Minibinder design against a Bacteriovoracales Cache domain protein

The target was a Cache domain protein from Bacteriovoracales.

Target sequence: MKKILCILLIMTATPILAQRAKKLELVSFVKEAAAFAKSNGFKKACDEFNDGSKFKRGEFYIFAYNYKGVVLCHGAKKALIGKDLLNFKDVKGTELIKDFIREIKEGNGFVKYYWDHPETKTVKRKLGYAEKINEEYWIGSGIYFEEKE

Starting binder: NEELELQLVAFITDVATDPKVSEPMREVARELKRVLIQLVATNPQDEALRANELAQRVLAAVREQMPEKAGLAAELLEEWRKAMRASGYDLN

Predicted structure:
Amino acid sequence: MKKILCILLIMTATPILAQRAKKLELVSFVKEAAAFAKSNGFKKACDEFNDGSKFKRGEFYIFAYNYKGVVLCHGAKKALIGKDLLNFKDVKGTELIKDFIREIKEGNGFVKYYWDHPETKTVKRKLGYAEKINEEYWIGSGIYFEEKE
Amino acid sequence: NEELELQLVAFITDVATDPKVSEPMREVARELKRVLIQLVATNPQDEALRANELAQRVLAAVREQMPEKAGLAAELLEEWRKAMRASGYDLN
């Protein structure tokens, strides 16, 4: 009786607790990458984000944009580098790059949107978190989750 | 509380990456971060006691090496301890 109840409670709460923990990991991951970028400069940081392994951890990777919406670094899809995505809309019409720039200026840094998963190559719901590095660019990452609408 | 959890992890990550903090204390901050995230994910009592021990060591390091942030560190630790006790953890 007690063991069955404990198992059921654990099973029903585990996805919510795992998602909360992943959000904390996301913030820590981006802050670690931001500290690296501030200490080493853009070129070394971008080389590491694009081609290194230091900031690639499961589904986590770093992206970097300037404030005009141009991709500067991308840990999952280097083909995007140099593209102007300022007016890009995801499959639900979200202008995620504009949203990131606004949220960074407001000190929040969180954006929900749809994006390709680096392993499955399928579009999934993503919670992004981003931070300003300096007046030239900002960086971010995100976590993916399954959500049926 | 999710907002407190975010504030704690953000603050501890700043300690773990600040060059003014000694490397041994940055390692303690990194371990505290891992334990706090583990507590959120799995909720084990033994990890709560370990987190409290590590947090006190981090607070001492902040008072010495980042004194301008000592007040914030003390507030966050107190808020966290209150939240853990309210959830039924024994922190001694």

All structures here were computed rather than measured, so every effect on binding is a prediction.

Candidate 1. The swap was Gln56→Asp, in the binder's third helix, where the glutamine had no lasting contact with the target. Predicted affinity increased over the starting design, making this the current lead. The aspartate also stayed clear of the target, so contacts did not explain the gain.

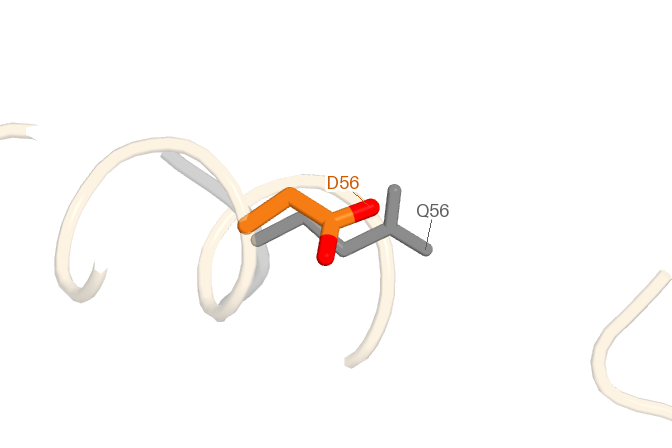
Gln56→Asp, with the old side chain in gray and the new in orange; target residues, blue in close-ups, are too distant to appear here. Dashes in these pictures mark polar contacts in a single prediction; the text follows the consensus of the predictions, so the two can differ.

Candidate 2. Glu3→Gln + Arg34→Asn replaced charged residues in helices 1 and 2, neither in steady contact with the target. The pair scored above the current lead and was carried forward. Neither amide gained a partner, leaving the cause and each swap's share unclear.

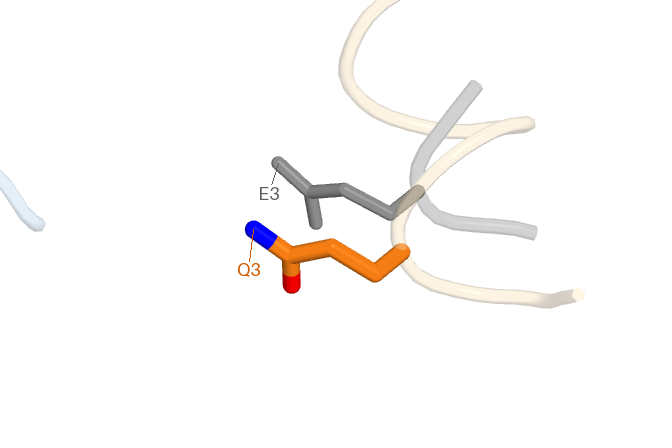
Glu3→Gln, with no target residue near enough to draw.

Candidate 3. The swaps were Glu5→Gln + Val9→Ile + Asp14→Arg + Ala41→Val. In helix 1, Glu5 and Asp14 formed salt bridges with the target's Arg20 and Lys31, while Glu5 and Val9 rested against its Leu24. Ala41, in helix 2, grazed target Ala13, Leu17 and Ala21. Predicted affinity decreased sharply, and the candidate was dropped. No reliable binding pose emerged. Arginine facing Lys31 may have turned attraction into repulsion, though no swap was isolated.

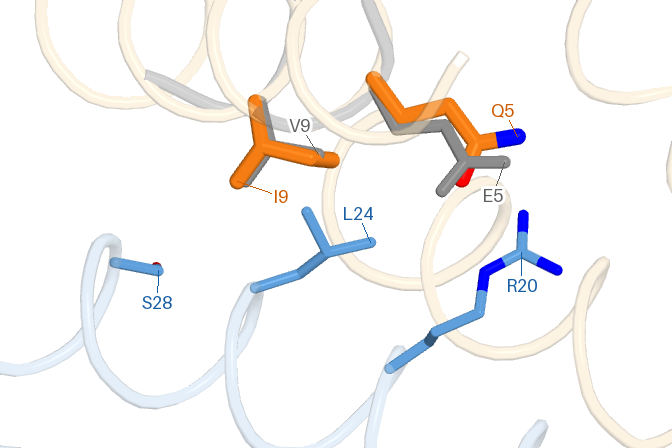
Glu5→Gln and Val9→Ile overlaid on the earlier design's pose, with target Arg20, Leu24 and Ser28.

Candidate 4. Glu5→Asp + Leu6→Gln + Val9→Asn + Ala10→Arg altered the contact face of helix 1. Glu5 paired with target Arg20, Leu6 lay against Lys23, and both joined Val9 around Leu24; Ala10 met Lys31. This set scored far below the current lead and was discarded. The complex could not be modeled with confidence. Polar amides probably covered Leu24 poorly, and the arginine may have repelled Lys31.

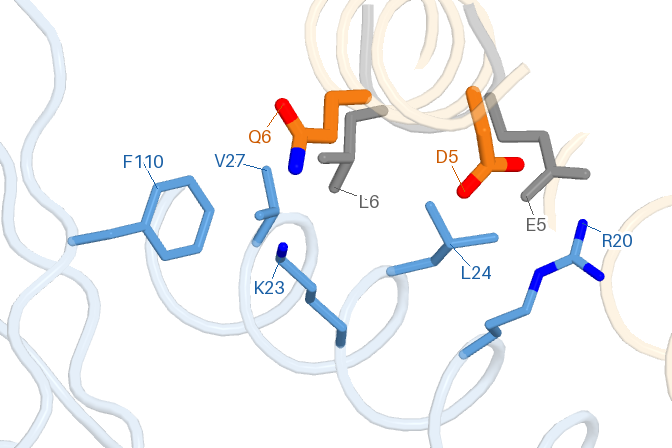
Glu5→Asp and Leu6→Gln placed on the earlier design's pose, beside target Arg20, Lys23, Leu24, Val27 and Phe110.

Candidate 5. Glu5→Leu alone replaced the acid that bridged to target Arg20 and touched Leu24. The swap was predicted to diminish binding and was not kept. Leucine retained the Leu24 contact but lost the bridge. A wholly nonpolar side chain may have been a poor neighbor for the charged arginine.

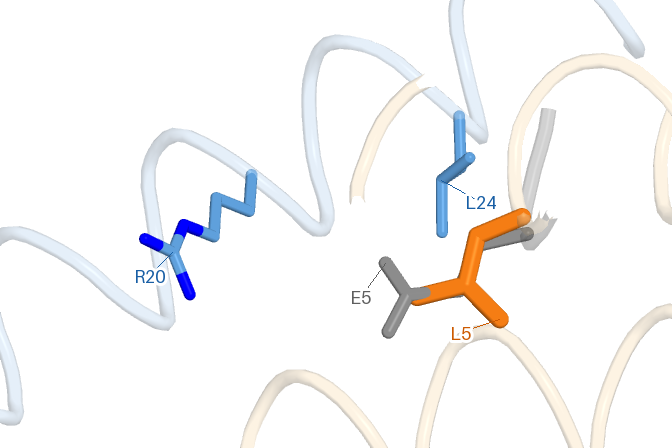
Glu5→Leu with target Arg20 and Leu24.

Candidate 6. This candidate combined Glu2→Gly + Val9→Leu + Thr17→Glu + Ile37→Tyr. Glu2 formed a salt bridge with target Lys23, Val9 touched Leu24, and Thr17 sat against Glu32 and Ala35. From helix 2, Ile37 covered target Ala21 and Leu24. Predicted affinity decreased steeply, leaving the current lead in place. The binder's placement became uncertain. Possible causes included an acid facing Glu32, the missing Lys23 partner and crowding by the tyrosine ring.

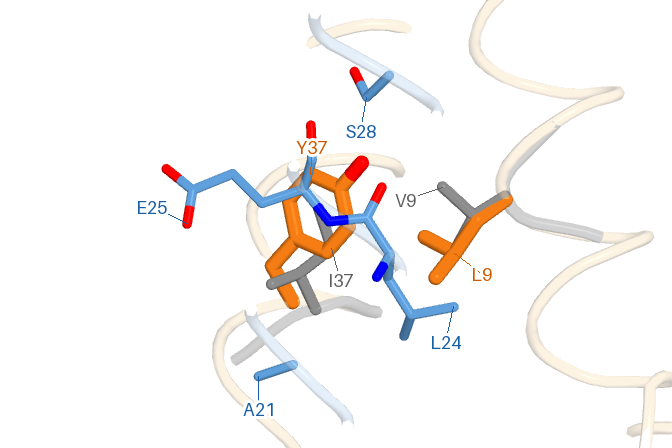
Ile37→Tyr and Val9→Leu superimposed on the earlier design's pose, with target Ala21, Leu24, Glu25 and Ser28.

Candidate 7. The swaps were Glu2→Leu + Val9→Pro + Asp14→Glu + Thr42→Ile. Glu2 and Asp14 paired with the target's Lys23 and Lys31, Val9 met its Leu24, and Thr42 in helix 2 brushed its Ile10. Together they were predicted to diminish binding greatly and were set aside. Modeling gave no dependable pose. Proline lacks the backbone hydrogen a helix needs and may have distorted helix 1, although the other swaps could have contributed.

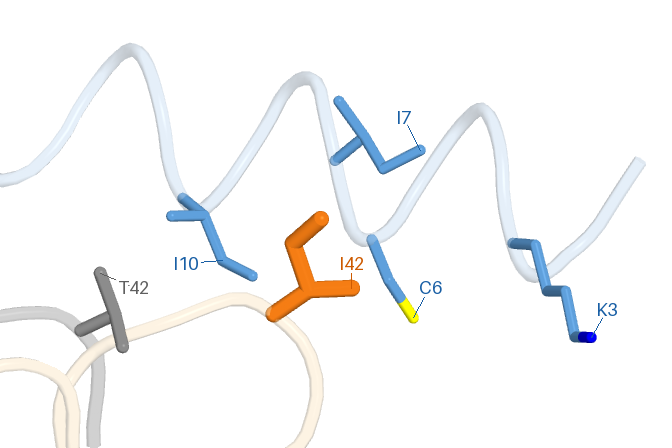
Thr42→Ile laid over the earlier design's pose, near target Lys3, Cys6, Ile7 and Ile10.

Candidate 8. Glu2→Asp + Val9→Leu + Thr13→Val + Ala74→Glu came next. Glu2 bridged to target Lys23 and Val9 touched Leu24, while Thr13 hydrogen-bonded to Ser28 and leaned on Ser28 and Lys31. Ala74, in helix 4, lay off the interface. The candidate scored well below the current lead and was dropped. Asp2 merely skimmed target Arg20, Leu9 still met Leu24, and Val13 kept its packing but had no hydroxyl for the hydrogen bond. Binder Asp14 also lost Lys31, and Glu5 lost Leu24, suggesting that helix 1 sat less snugly.

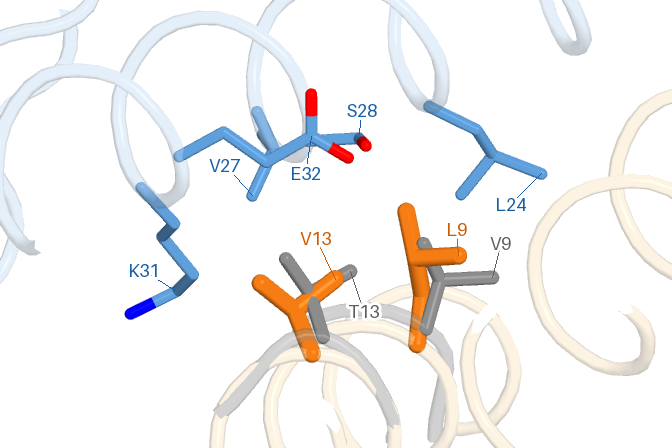
Thr13→Val and Val9→Leu with target Leu24, Val27, Ser28, Lys31 and Glu32.

Candidate 9. Glu2→Lys reversed the charge of the binder residue paired with target Lys23. A large decrease in predicted affinity followed, and the swap was rejected. The new lysine lay against target Arg20, while binder Leu6 left Lys23 for Val27 and Phe110. A positive charge near Arg20 and Lys23 was probably unfavorable, and the new hydrophobic contacts did not compensate.

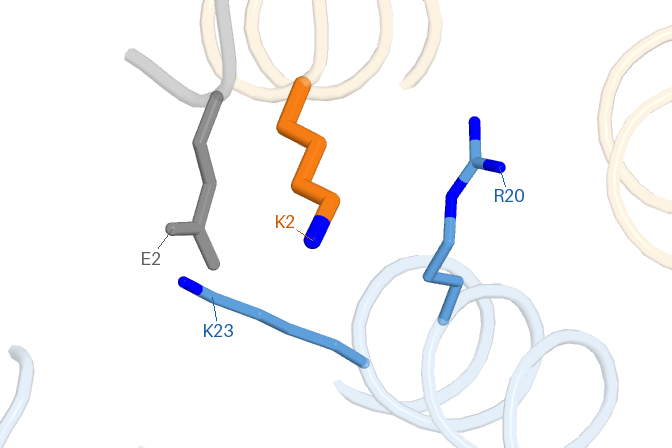
Glu2→Lys with target Arg20 and Lys23.

Candidate 10. Arg30→Ala + Leu39→Gly shortened helix 2 side chains that made no persistent target contact. The pair scored far below the current lead and was not kept. Neither replacement engaged the target, so contacts offered no explanation. Glycine may have loosened the helix carrying the binder's Lys33, Ile37 and Val40.

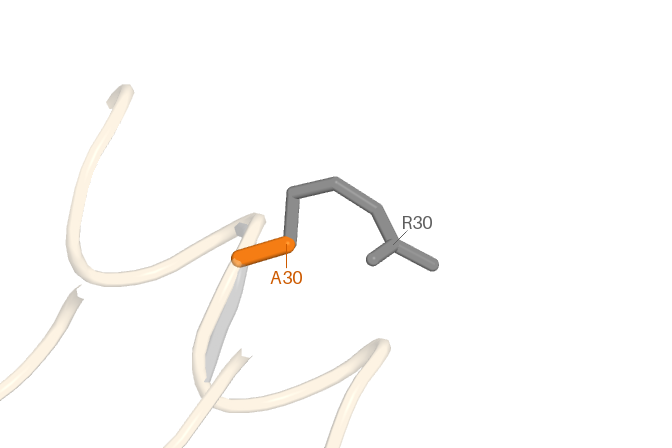
Arg30→Ala, with the old binder laid onto the new pose and no target residue close enough to show.

Candidate 11. The swaps were Leu6→Glu + Val28→Phe + Glu79→Gln + Asp90→Ser. Only Leu6 had steady target contacts, with Lys23 and Leu24; the others lay in helix 2, helix 4 and a loop. Predicted affinity decreased greatly, so the current lead stood. No trustworthy pose was found. A charge beside Leu24 could have spoiled the packing, or the bulky phenylalanine could have strained the binder's fold.

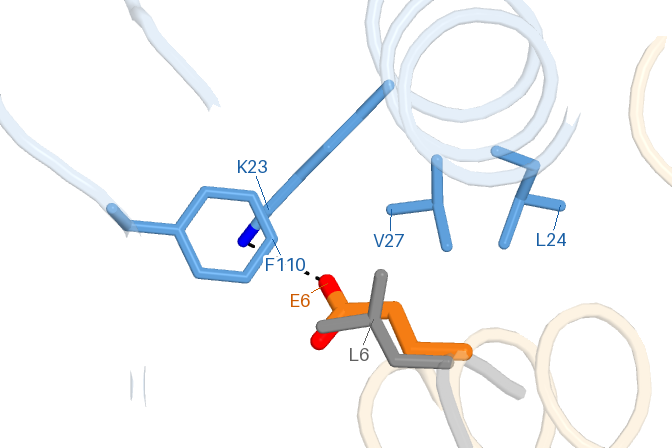
Leu6→Glu with target Lys23, Leu24, Val27 and Phe110.

Candidate 12. Val40→Ile + Ala41→Leu enlarged neighboring residues in helix 2. Val40 nestled against target Arg20, Ala21 and Leu24, whereas Ala41 only skirted Ala13, Leu17 and Ala21. The pair was predicted to diminish binding and was dropped. Ile40 met Leu17 and Arg20 but gave up Ala21 and Leu24, and Leu41 settled against Ala21. The added bulk may have nudged this part of the helix away from Leu24.

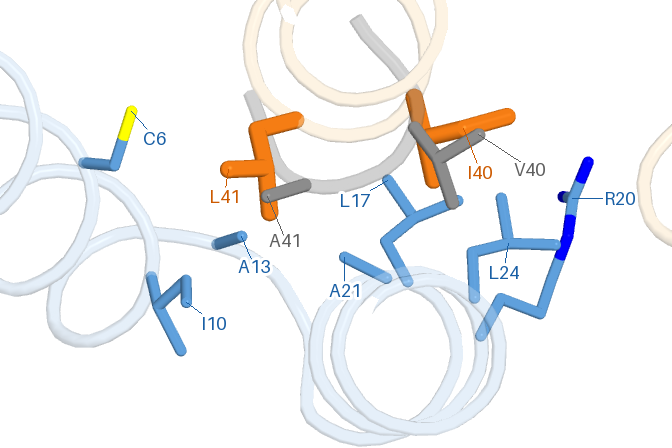
Val40→Ile and Ala41→Leu with target Cys6, Ile10, Ala13, Leu17, Arg20, Ala21 and Leu24.

Candidate 13. Lys33→Ser + Thr42→Leu also changed helix 2. Lys33 lay against target Ser28, hydrogen-bonded to it and formed a salt bridge with Glu32; Thr42 lightly touched Ile10. The candidate scored far below the current lead and was discarded. Ser33 scarcely reached Ser28, Leu42 held no target contact, and binder Thr13 lost its hydrogen bond to Ser28. The binder's Arg30 took over the Glu32 bridge, but this apparently could not replace the polar network around Ser28.

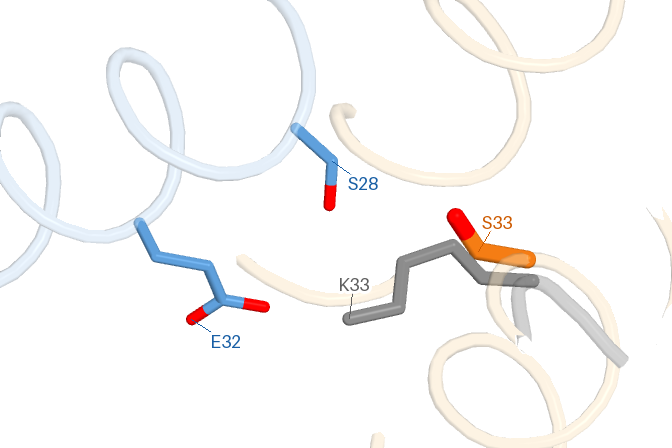
Lys33→Ser with target Ser28 and Glu32.

Candidate 14. Ile37→Ser replaced the helix 2 residue covering target Ala21 and Leu24. On its own, it decreased predicted affinity sharply and was not retained. The binder no longer had a well-defined pose. Small, polar serine probably left that hydrophobic patch uncovered, pointing to Ile37 as an anchor.

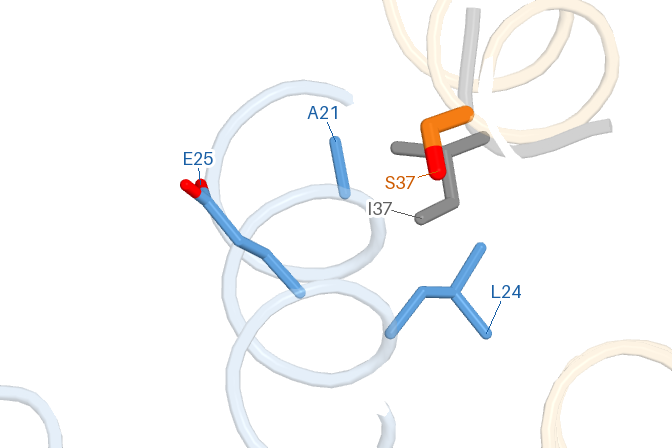
Ile37→Ser with target Ala21, Leu24 and Glu25.

Candidate 15. The swaps were Glu5→Asn + Asn43→Gln + Glu53→Gln + Lys82→Arg. Glu5 paired with target Arg20 and touched Leu24. Asn43, in the loop after helix 2, had no steady target contact, nor did Glu53 in helix 3 or Lys82 in helix 4. The set was predicted to boost binding and became the current lead. Asn5 kept Leu24, and the longer Gln43 reached target Leu17, while Gln53 and Arg82 stayed off the interface. The salt bridges to Arg20 and, from the unchanged Glu2, to Lys23 both disappeared, so neither was indispensable. The Leu17 contact may have helped, and asparagine may have suited position 5 better than leucine, but no swap could be credited alone.

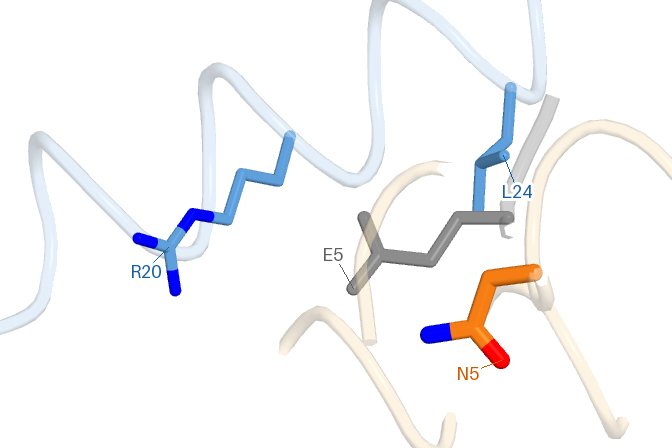
Glu5→Asn with target Arg20 and Leu24.

Candidate 15 was the best overall, scoring far above the starting design with a confidently modeled interface. It carried Glu3→Gln + Glu5→Asn + Arg34→Asn + Asn43→Gln + Glu53→Gln + Gln56→Asp + Lys82→Arg.

Final binder: NEQLNLQLVAFITDVATDPKVSEPMREVARELKNVLIQLVATQPQDEALRANQLADRVLAAVREQMPEKAGLAAELLEEWRRAMRASGYDLN

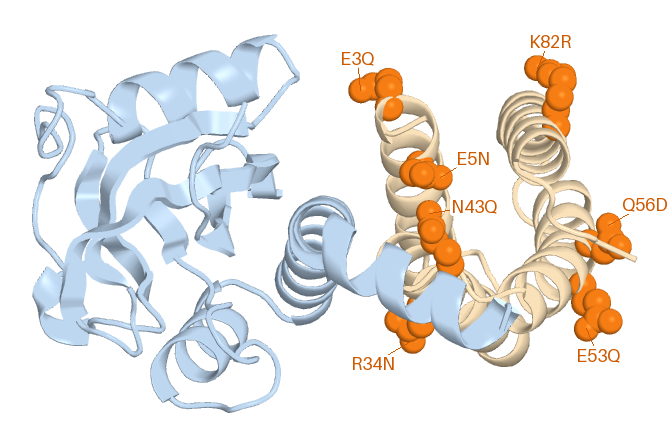
The final complex, with the target in pale blue, the binder in pale orange and side chains that differ from the start as orange spheres.

The predictions favored a binder whose first two helices covered the target's Ala21 and Leu24 with aliphatic side chains: Leu6, Val9, Ile37 and Val40. Ile37 had the clearest individual support. Alongside this patch, they favored a hydroxyl at binder position 13 and a long, basic side chain at 33 for target Ser28 and Glu32, plus an acid at 14 for Lys31. Small Ala10 and Thr17 completed that side, while the best design had polar amides at 5 and 43, touching Leu24 and Leu17. Most of these preferences rested on combined swaps.

The predictions argued against lysine at binder position 2, leucine at 5 and serine at 37. More tentatively, they disfavored positive charges facing target Lys31, polar replacements at 6 and 9, extra bulk at 40 and 41, and proline or glycine within the binding helices.